# Nanobody edits against a carbohydrate-binding domain protein

The target is a carbohydrate-binding domain-containing protein from a Clostridiales bacterium.

Target sequence: MEYSSFVFSNSPKWACVPSAIIEHWHWEGDKPFRPFSFAQLCGVYGKGLFVRLWSFEENPRCVCTKRDDPVYQDSCLELFLQLVPGNTAYINIEMNCKGVYLSQFGKKRMNRVFLKDCCKLEPVVYAFELEEDGGTAWGIELFLSEDLVSEIYGMEYTLQPCTFKGNFYKCGDKTPRAHYGAYFPVGSAALGFHNPSKFGSISLK

Starting nanobody, numbered sequentially along the chain: QVQLVESGGGLVQVGGSLRLSCVVSGSSFDDFIIGWYRQAPGKRREMVADILADTIRMYAGSVKGRFTISRDNAKKTSYLQMNNVKPEDTGVYYCRLEDTEDYWGQGTQVTVSS

The structures and binding effects described here may be plausible, but all are predicted and none is measured.

## The CDR3 loop

T100P appears to have no effect on predicted binding. The binder's Thr100 only grazes target Lys13, while Pro100 hydrogen-bonds to it through the backbone. Proline keeps a carbonyl that can accept such a bond, but the contact brings no evident gain. The starting design remains the parent, on which the next edits are made.

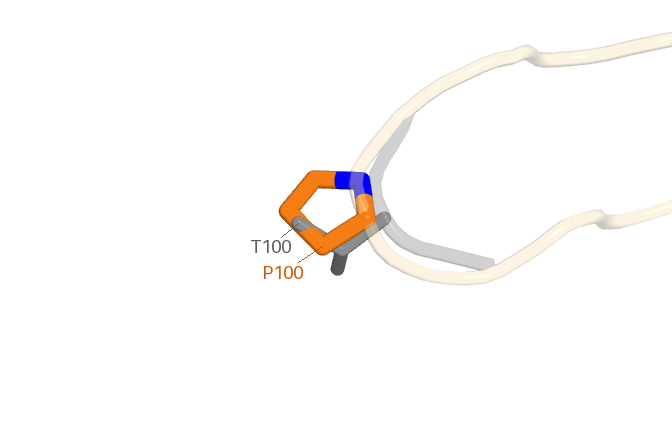
The T100P site has no target residue near enough to draw; close-ups show old side chains in gray, new ones in orange and target residues in blue. These views use one predicted model apiece and draw its polar contacts as dashes; the text counts only contacts that most of the models share.

## CDR1 and CDR2

Given I33L+T55F+I56L, the design is expected to fall short of the parent in binding. In the parent, Ile33 rests against target Ala15, Ile56 lies on target Leu130 and Glu132, and Thr55 pairs its backbone with target Asp133. The edited binder cannot be placed reliably. Each edit removes a beta-branched side chain, which may disturb the local backbone, but none can be blamed individually.

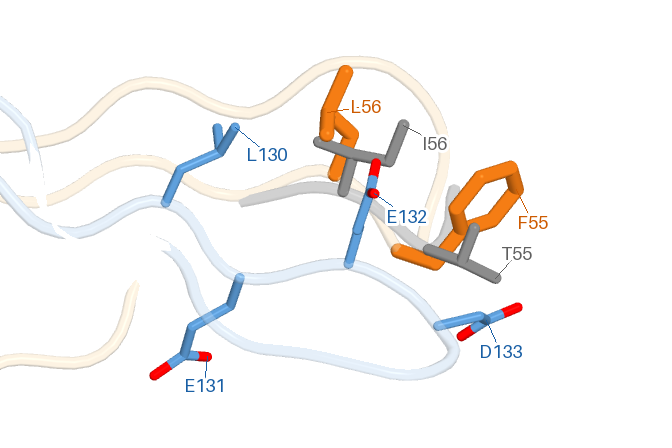
I56L and T55F are shown with target Leu130, Glu131, Glu132 and Asp133.

L52Y+I56R+M58V is likely a large improvement in predicted binding. Where the binder's Leu52 only brushes target Leu130, Tyr52 hydrogen-bonds to target Arg52. Arg56 keeps isoleucine's contacts with target Leu130 and Glu132 and adds a salt bridge to the glutamate. Val58 sits against target Phe128 and Leu130, whereas methionine lies against Phe128 and Arg52.

Matching charge to charge and a compact hydrocarbon to a nonpolar patch plausibly outweighs the loss of Thr55's backbone bond to target Asp133. The edits share the credit, and this design becomes the parent.

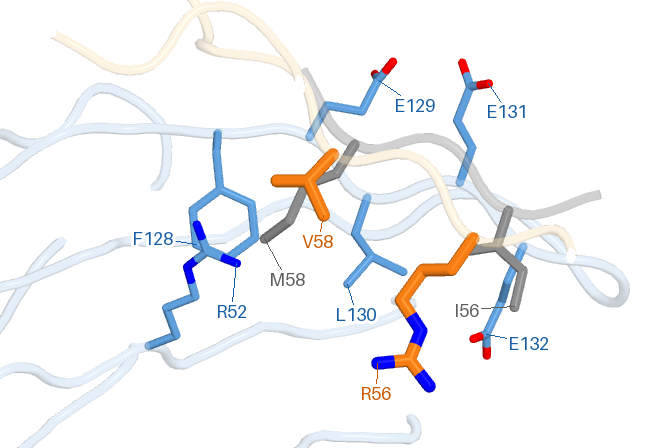
M58V and I56R are shown with target Arg52 and the stretch from Phe128 to Glu132.

If I33T is tested, it should come out ahead of the parent in binding. Threonine keeps the branched shape of isoleucine but is smaller and polar, and it makes only glancing contact with target Ala15. Elsewhere, the binder's Arg56 loses its contact with target Leu130 and its salt bridge, and Glu98 loses a hydrogen bond to the target's Trp14 backbone. These losses do not explain the predicted gain. I33T is carried forward.

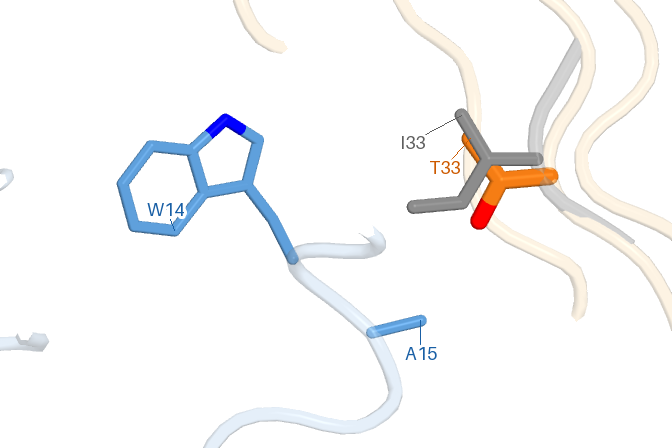
I33T is shown with target Trp14 and Ala15.

R56Q+V58Q+D102T appears to impair predicted binding severely, and no dependable complex emerges. The binder gives up Arg56's positive charge beside target Glu132 and puts a polar amide where Val58 meets target Phe128 and Leu130. Either could be costly. Asp102 in CDR3 has only faint contact with the target, but its part cannot be separated out. The parent stays.

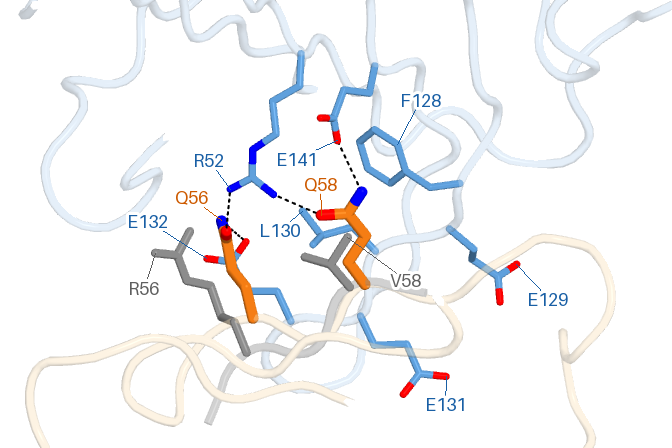
V58Q and R56Q are shown with target residues including Phe128, Leu130 and Glu132.

## CDR3 and the paired strand

Given D102N, the design is expected to bind less well than the parent. The binder's Asp102 skims target Asn10, Ser11 and Lys13. Its uncharged counterpart, asparagine, hydrogen-bonds to Ser11, and Glu98 regains its bond to the target's Trp14 backbone. The contacts leave the decline unexplained, so extra hydrogen bonds are no guarantee of a better design. The edit is dropped.

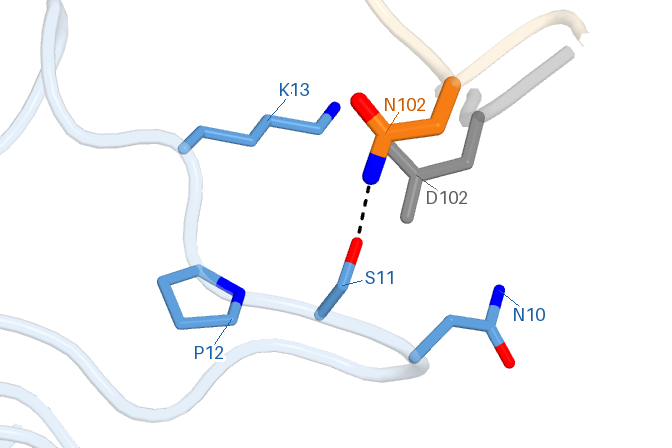
D102N is shown with target Asn10, Ser11, Pro12 and Lys13.

Y59D is likely a major setback for predicted binding. The binder's Tyr59 pairs its backbone with target Glu129, as neighboring strands do in a sheet, and lies against target Glu131. With aspartate there, the binder has no trustworthy placement. Aspartate removes the ring, is a poor strand former and brings negative charge close to both glutamates, any of which could explain the result. Tyr59 stays.

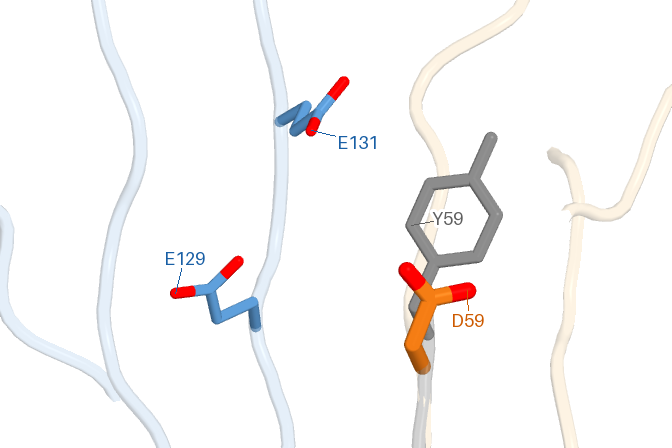
Y59D is shown with target Glu129 and Glu131.

If R57S+Y59F+T100A is tested, it should come out far behind the parent in binding. The parent's Arg57 and Tyr59 bond to the backbones of target Glu131 and Glu129, and its Thr100 now has a backbone bond to target Lys13. The new residues could in principle make these bonds, yet the binding mode becomes uncertain. Losing the positive charge or the tyrosine hydroxyl near the glutamates may matter, though neither is isolated. The parent is kept.

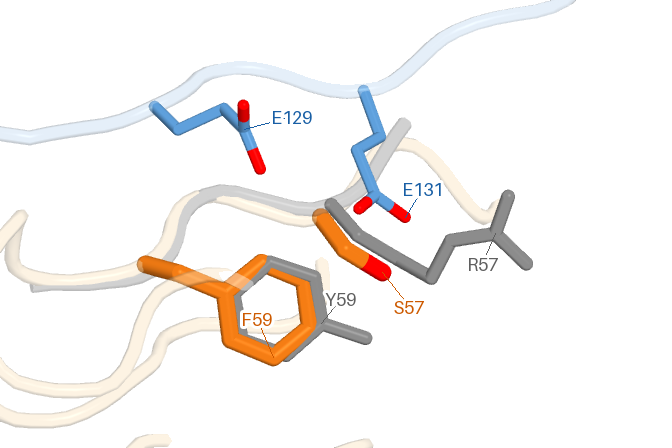
Y59F and R57S are shown with target Glu129 and Glu131.

R57L+V58A+E101D appears to weaken predicted binding greatly, leaving no credible arrangement of the two proteins. Leucine removes the binder's positive charge next to target Glu131, and alanine offers less surface than Val58 to target Phe128 and Leu130. Glu101 only brushes target Lys13 and its replacement keeps the charge, so the CDR2 edits seem the likelier causes. None is retained.

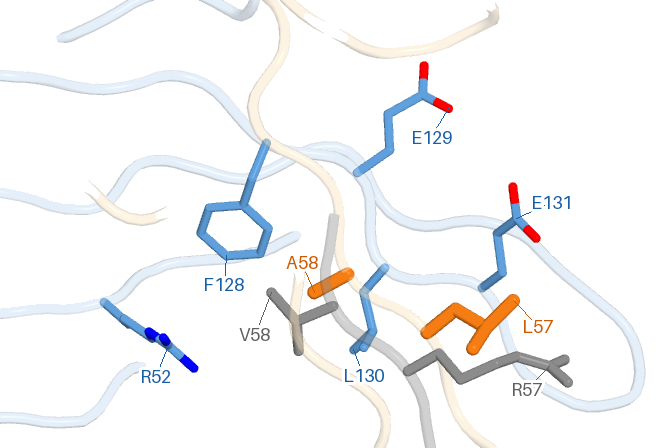
V58A and R57L are shown with target Arg52, Phe128, Glu129, Leu130 and Glu131.

## The surface facing target residues 10 to 15

Given T33V+D50W+R96Y, the design is expected to fall far short of the parent in binding. The parent's Thr33 lightly touches target Ala15, Asp50 sits at the edge of contact with target Arg52, and Arg96 hydrogen-bonds to the target's Pro12 backbone. No reliable complex is found after the edits. The new aromatic rings may crowd the interface, and they displace charged groups suited to these partners. The parent stands.

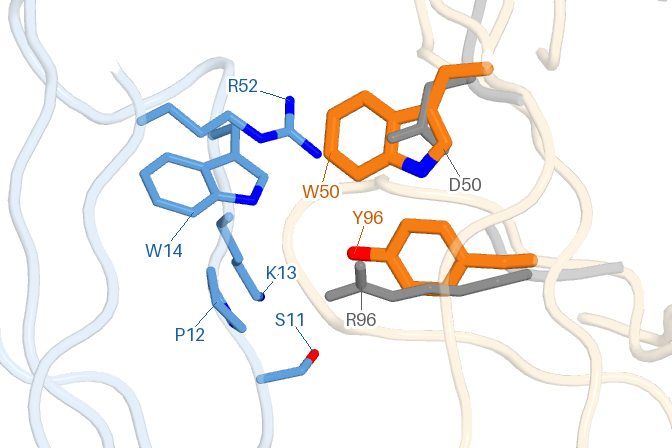
R96Y and D50W are shown with target Ser11, Pro12, Lys13, Trp14 and Arg52.

R56G+R96Y+D102G is likely a large setback for predicted binding, with the binder's position left unresolved. Gly56 has no side chain to lay against target Glu132, and Tyr96 again replaces the arginine that reaches the target's Pro12 backbone. The glycines may also loosen their loops. Because the edits come together, the case against Tyr96 remains circumstantial, and all are discarded.

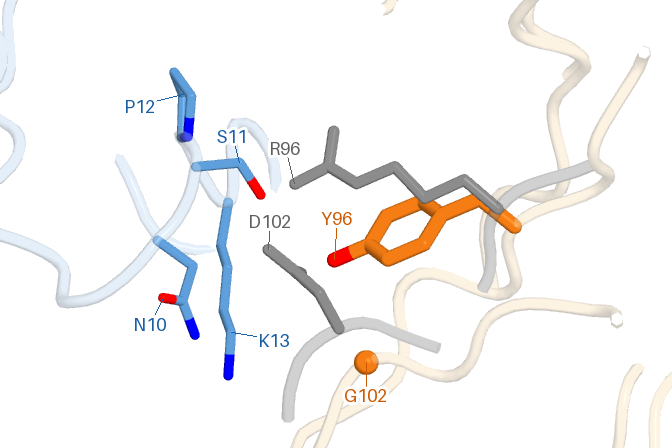
R96Y and D102G are shown with target Asn10, Ser11, Pro12 and Lys13.

If D99Q+T100W+D102L is tested, it should come out about level with the parent in binding. The binder's Gln99 and Trp100 keep the backbone hydrogen bonds to target Lys13, and Leu102 skims target Asn10, Ser11 and Lys13 as aspartate does. Reliance on the backbone may explain why such different side chains are tolerated. The result also argues against reading D102N as a simple need for negative charge. The parent is unchanged.

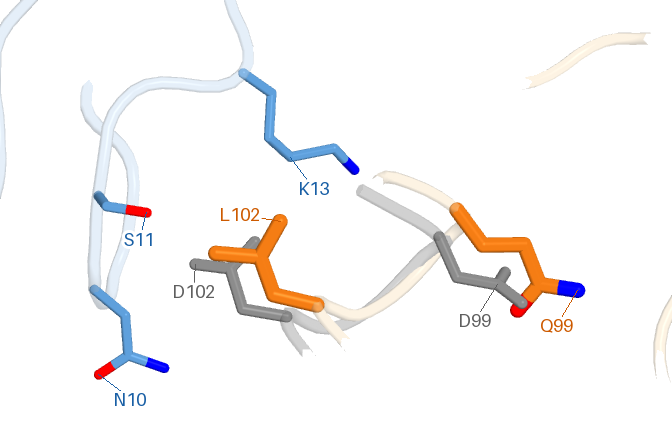
D102L and D99Q are shown with target Asn10, Ser11 and Lys13.

Y59W+E98I+T100D appears to impair predicted binding sharply, and the complex cannot be modelled with confidence. Tryptophan enlarges the binder's ring beside target Glu129 and Glu131. Isoleucine replaces Glu98, which lightly touches target residues Pro12 to Ala15, and aspartate replaces Thr100 by target Lys13. Position 100 has tolerated other residues, so suspicion leans toward the other edits, without proof. The design is set aside.

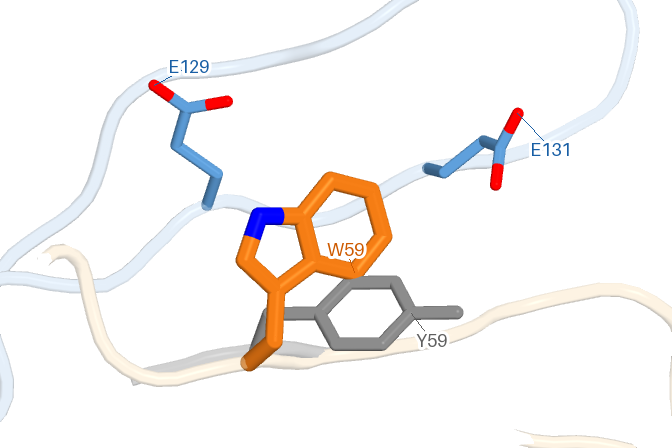
Y59W is shown with target Glu129 and Glu131.

Given R96G+E98D+D102E, the design is expected to bind far less well than the parent. Glycine removes the side chain with which the binder's Arg96 reaches the target's Pro12 backbone. The other edits keep their charges and alter the length of residues that only graze the target. The binder again has no dependable placement, which is consistent with a role for Arg96 but does not isolate it. The parent stays.

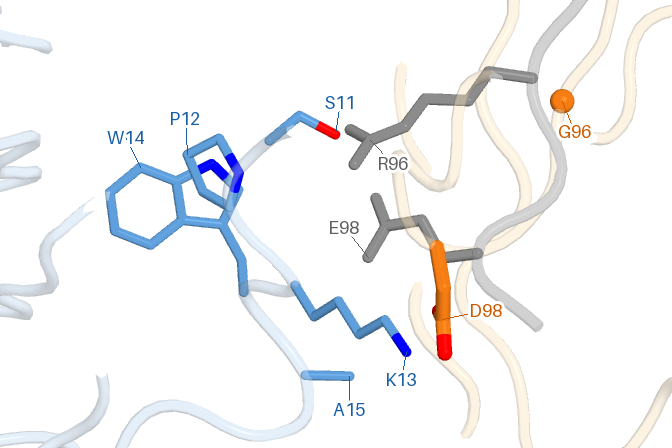
E98D and R96G are shown with the target stretch from Ser11 to Ala15.

## The CDR2 contact surface

D54T+R57K+T100P is likely a large improvement in predicted binding. The binder's position 54 has no lasting target contact before or after. Lys57 keeps the positive charge and the backbone bond to target Glu131, and Pro100 keeps the backbone bond to target Lys13. The gains lie elsewhere: the binder's Tyr52 settles against target Trp14 and Ala15, and Thr55 hydrogen-bonds to the backbone of target Asp133.

The edits may act indirectly, by adjusting loop shape or removing a negative charge from a loop that faces acidic residues. T100P alone makes little difference to the starting design, but its share here is unknown. This design becomes the parent.

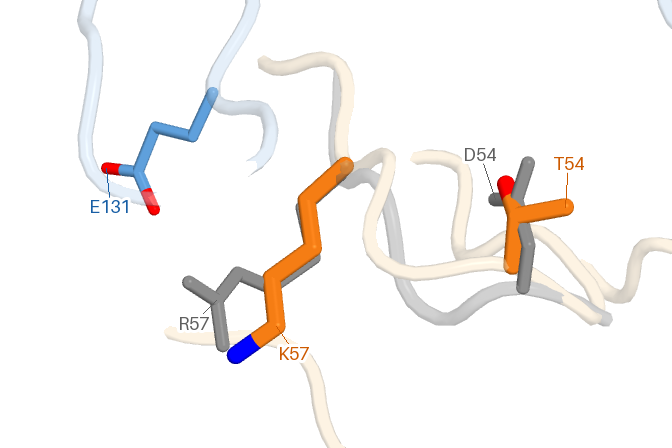
R57K and D54T are shown with target Glu131.

If R56L is tested, it should come out far behind the parent in binding. In this parent, Arg56 once more lies against target Leu130 and Glu132 and forms a salt bridge with the glutamate. Leucine cannot pair with that charge, and the binding mode becomes uncertain. Since the starting design manages with isoleucine, shape and the surrounding residues probably matter alongside charge. Arg56 stays.

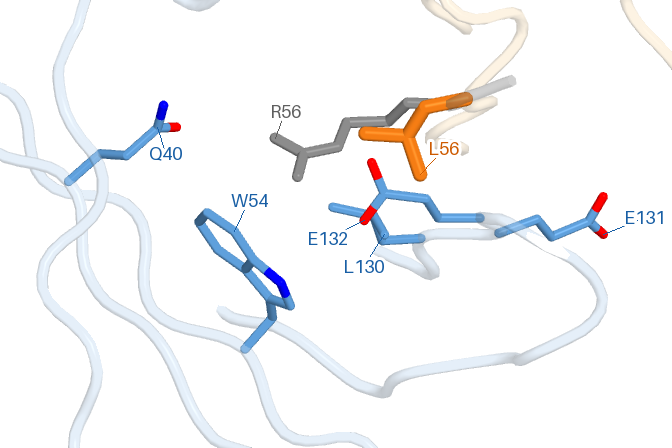
R56L, laid onto the parent's pose, is shown with target Gln40, Trp54, Leu130, Glu131 and Glu132.

Y52T+V58I+E98D appears to impair predicted binding greatly. The binder's Thr52 loses the tyrosine's hold on target Trp14 and Ala15. Ile58 keeps valine's contacts with target Phe128 and Leu130, and Asp98 gains a salt bridge to target Lys13. However, the binder's Thr55 loses its hydrogen bonds to target Asp133, and Asp99 its backbone bond to Lys13. Removing the ring may unsettle the whole interface, although that edit is not tested alone. The parent is kept.

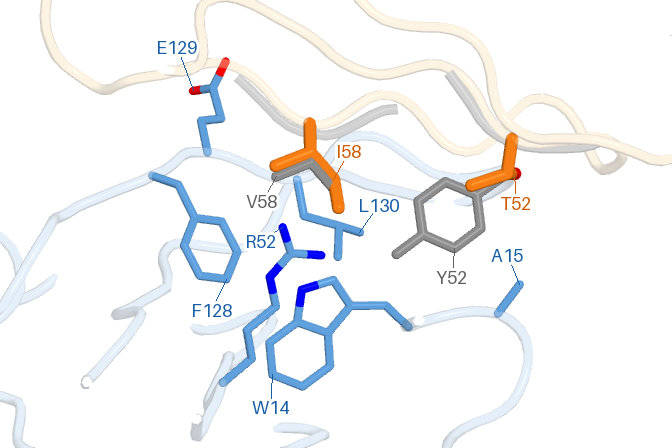
V58I and Y52T are shown with target Trp14, Ala15, Arg52, Phe128, Glu129 and Leu130.

Given D50S+Y52R+D102E, the design is expected to fall well short of the parent, a large loss in binding. Ser50 gives up the salt bridge that the parent's Asp50 makes with target Arg52. Arginine at binder position 52 only brushes target Ala15, where tyrosine covers both Trp14 and Ala15. Glu102 gains a hydrogen bond to target Ser11, but the same Thr55 and Asp99 bonds disappear as in the previous design. That shared pattern suggests Tyr52 helps seat both loops. These edits are dropped.

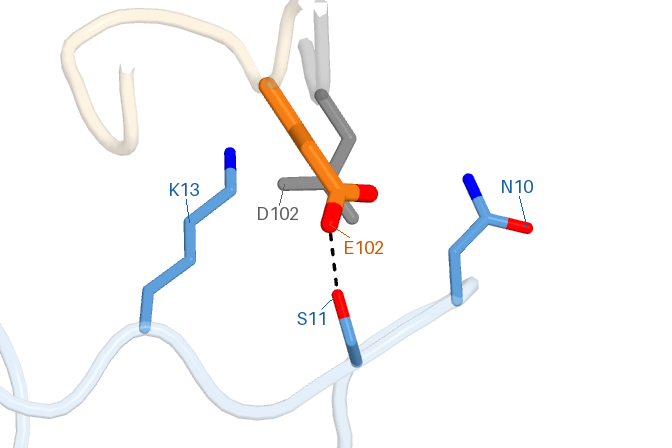
D102E is shown with target Asn10, Ser11 and Lys13.

## The interface as a whole

The best design overall carries I33T+L52Y+D54T+I56R+R57K+M58V+T100P. It is predicted to bind far better than the starting nanobody, and its interface is modelled with confidence.

Final sequence: QVQLVESGGGLVQVGGSLRLSCVVSGSSFDDFTIGWYRQAPGKRREMVADIYATTRKVYAGSVKGRFTISRDNAKKTSYLQMNNVKPEDTGVYYCRLEDPEDYWGQGTQVTVSS

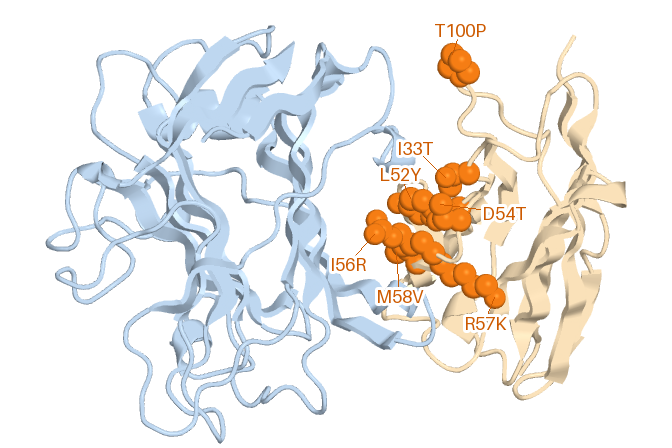
The final complex shows the target in pale blue and the binder in pale orange, with side chains that differ from the start as orange spheres.

The predictions favor a binder that pairs with the target's edge strand, through the backbones of Gly61, Tyr59 and Lys57 against target Ala127, Glu129 and Glu131. This stretch is acidic, and suits the binder's Arg56 at Glu132, Lys64 at Glu129 and a positive residue at position 57. Tyr59 lies along target Glu131, compact nonpolar Val58 covers target Phe128 and Leu130, and Thr55 hydrogen-bonds to target Asp133.

Beside that strand, the predictions favor the binder's aromatic Tyr52 against target Trp14 and Ala15, acidic Asp50 at target Arg52, and threonine over isoleucine at position 33. In CDR3, Arg96 donates a hydrogen bond to the target's Pro12 backbone. Positions 99 and 100 hold target Lys13 through their backbones and seem more tolerant of side-chain changes.

The clearest edits to avoid are Y59D and R56L, each predicted to be very damaging alone, followed by D102N. Replacing Asp50, Tyr52 or Arg96, or making position 58 polar or very small, also looks unfavorable, though that evidence comes only from combined edits.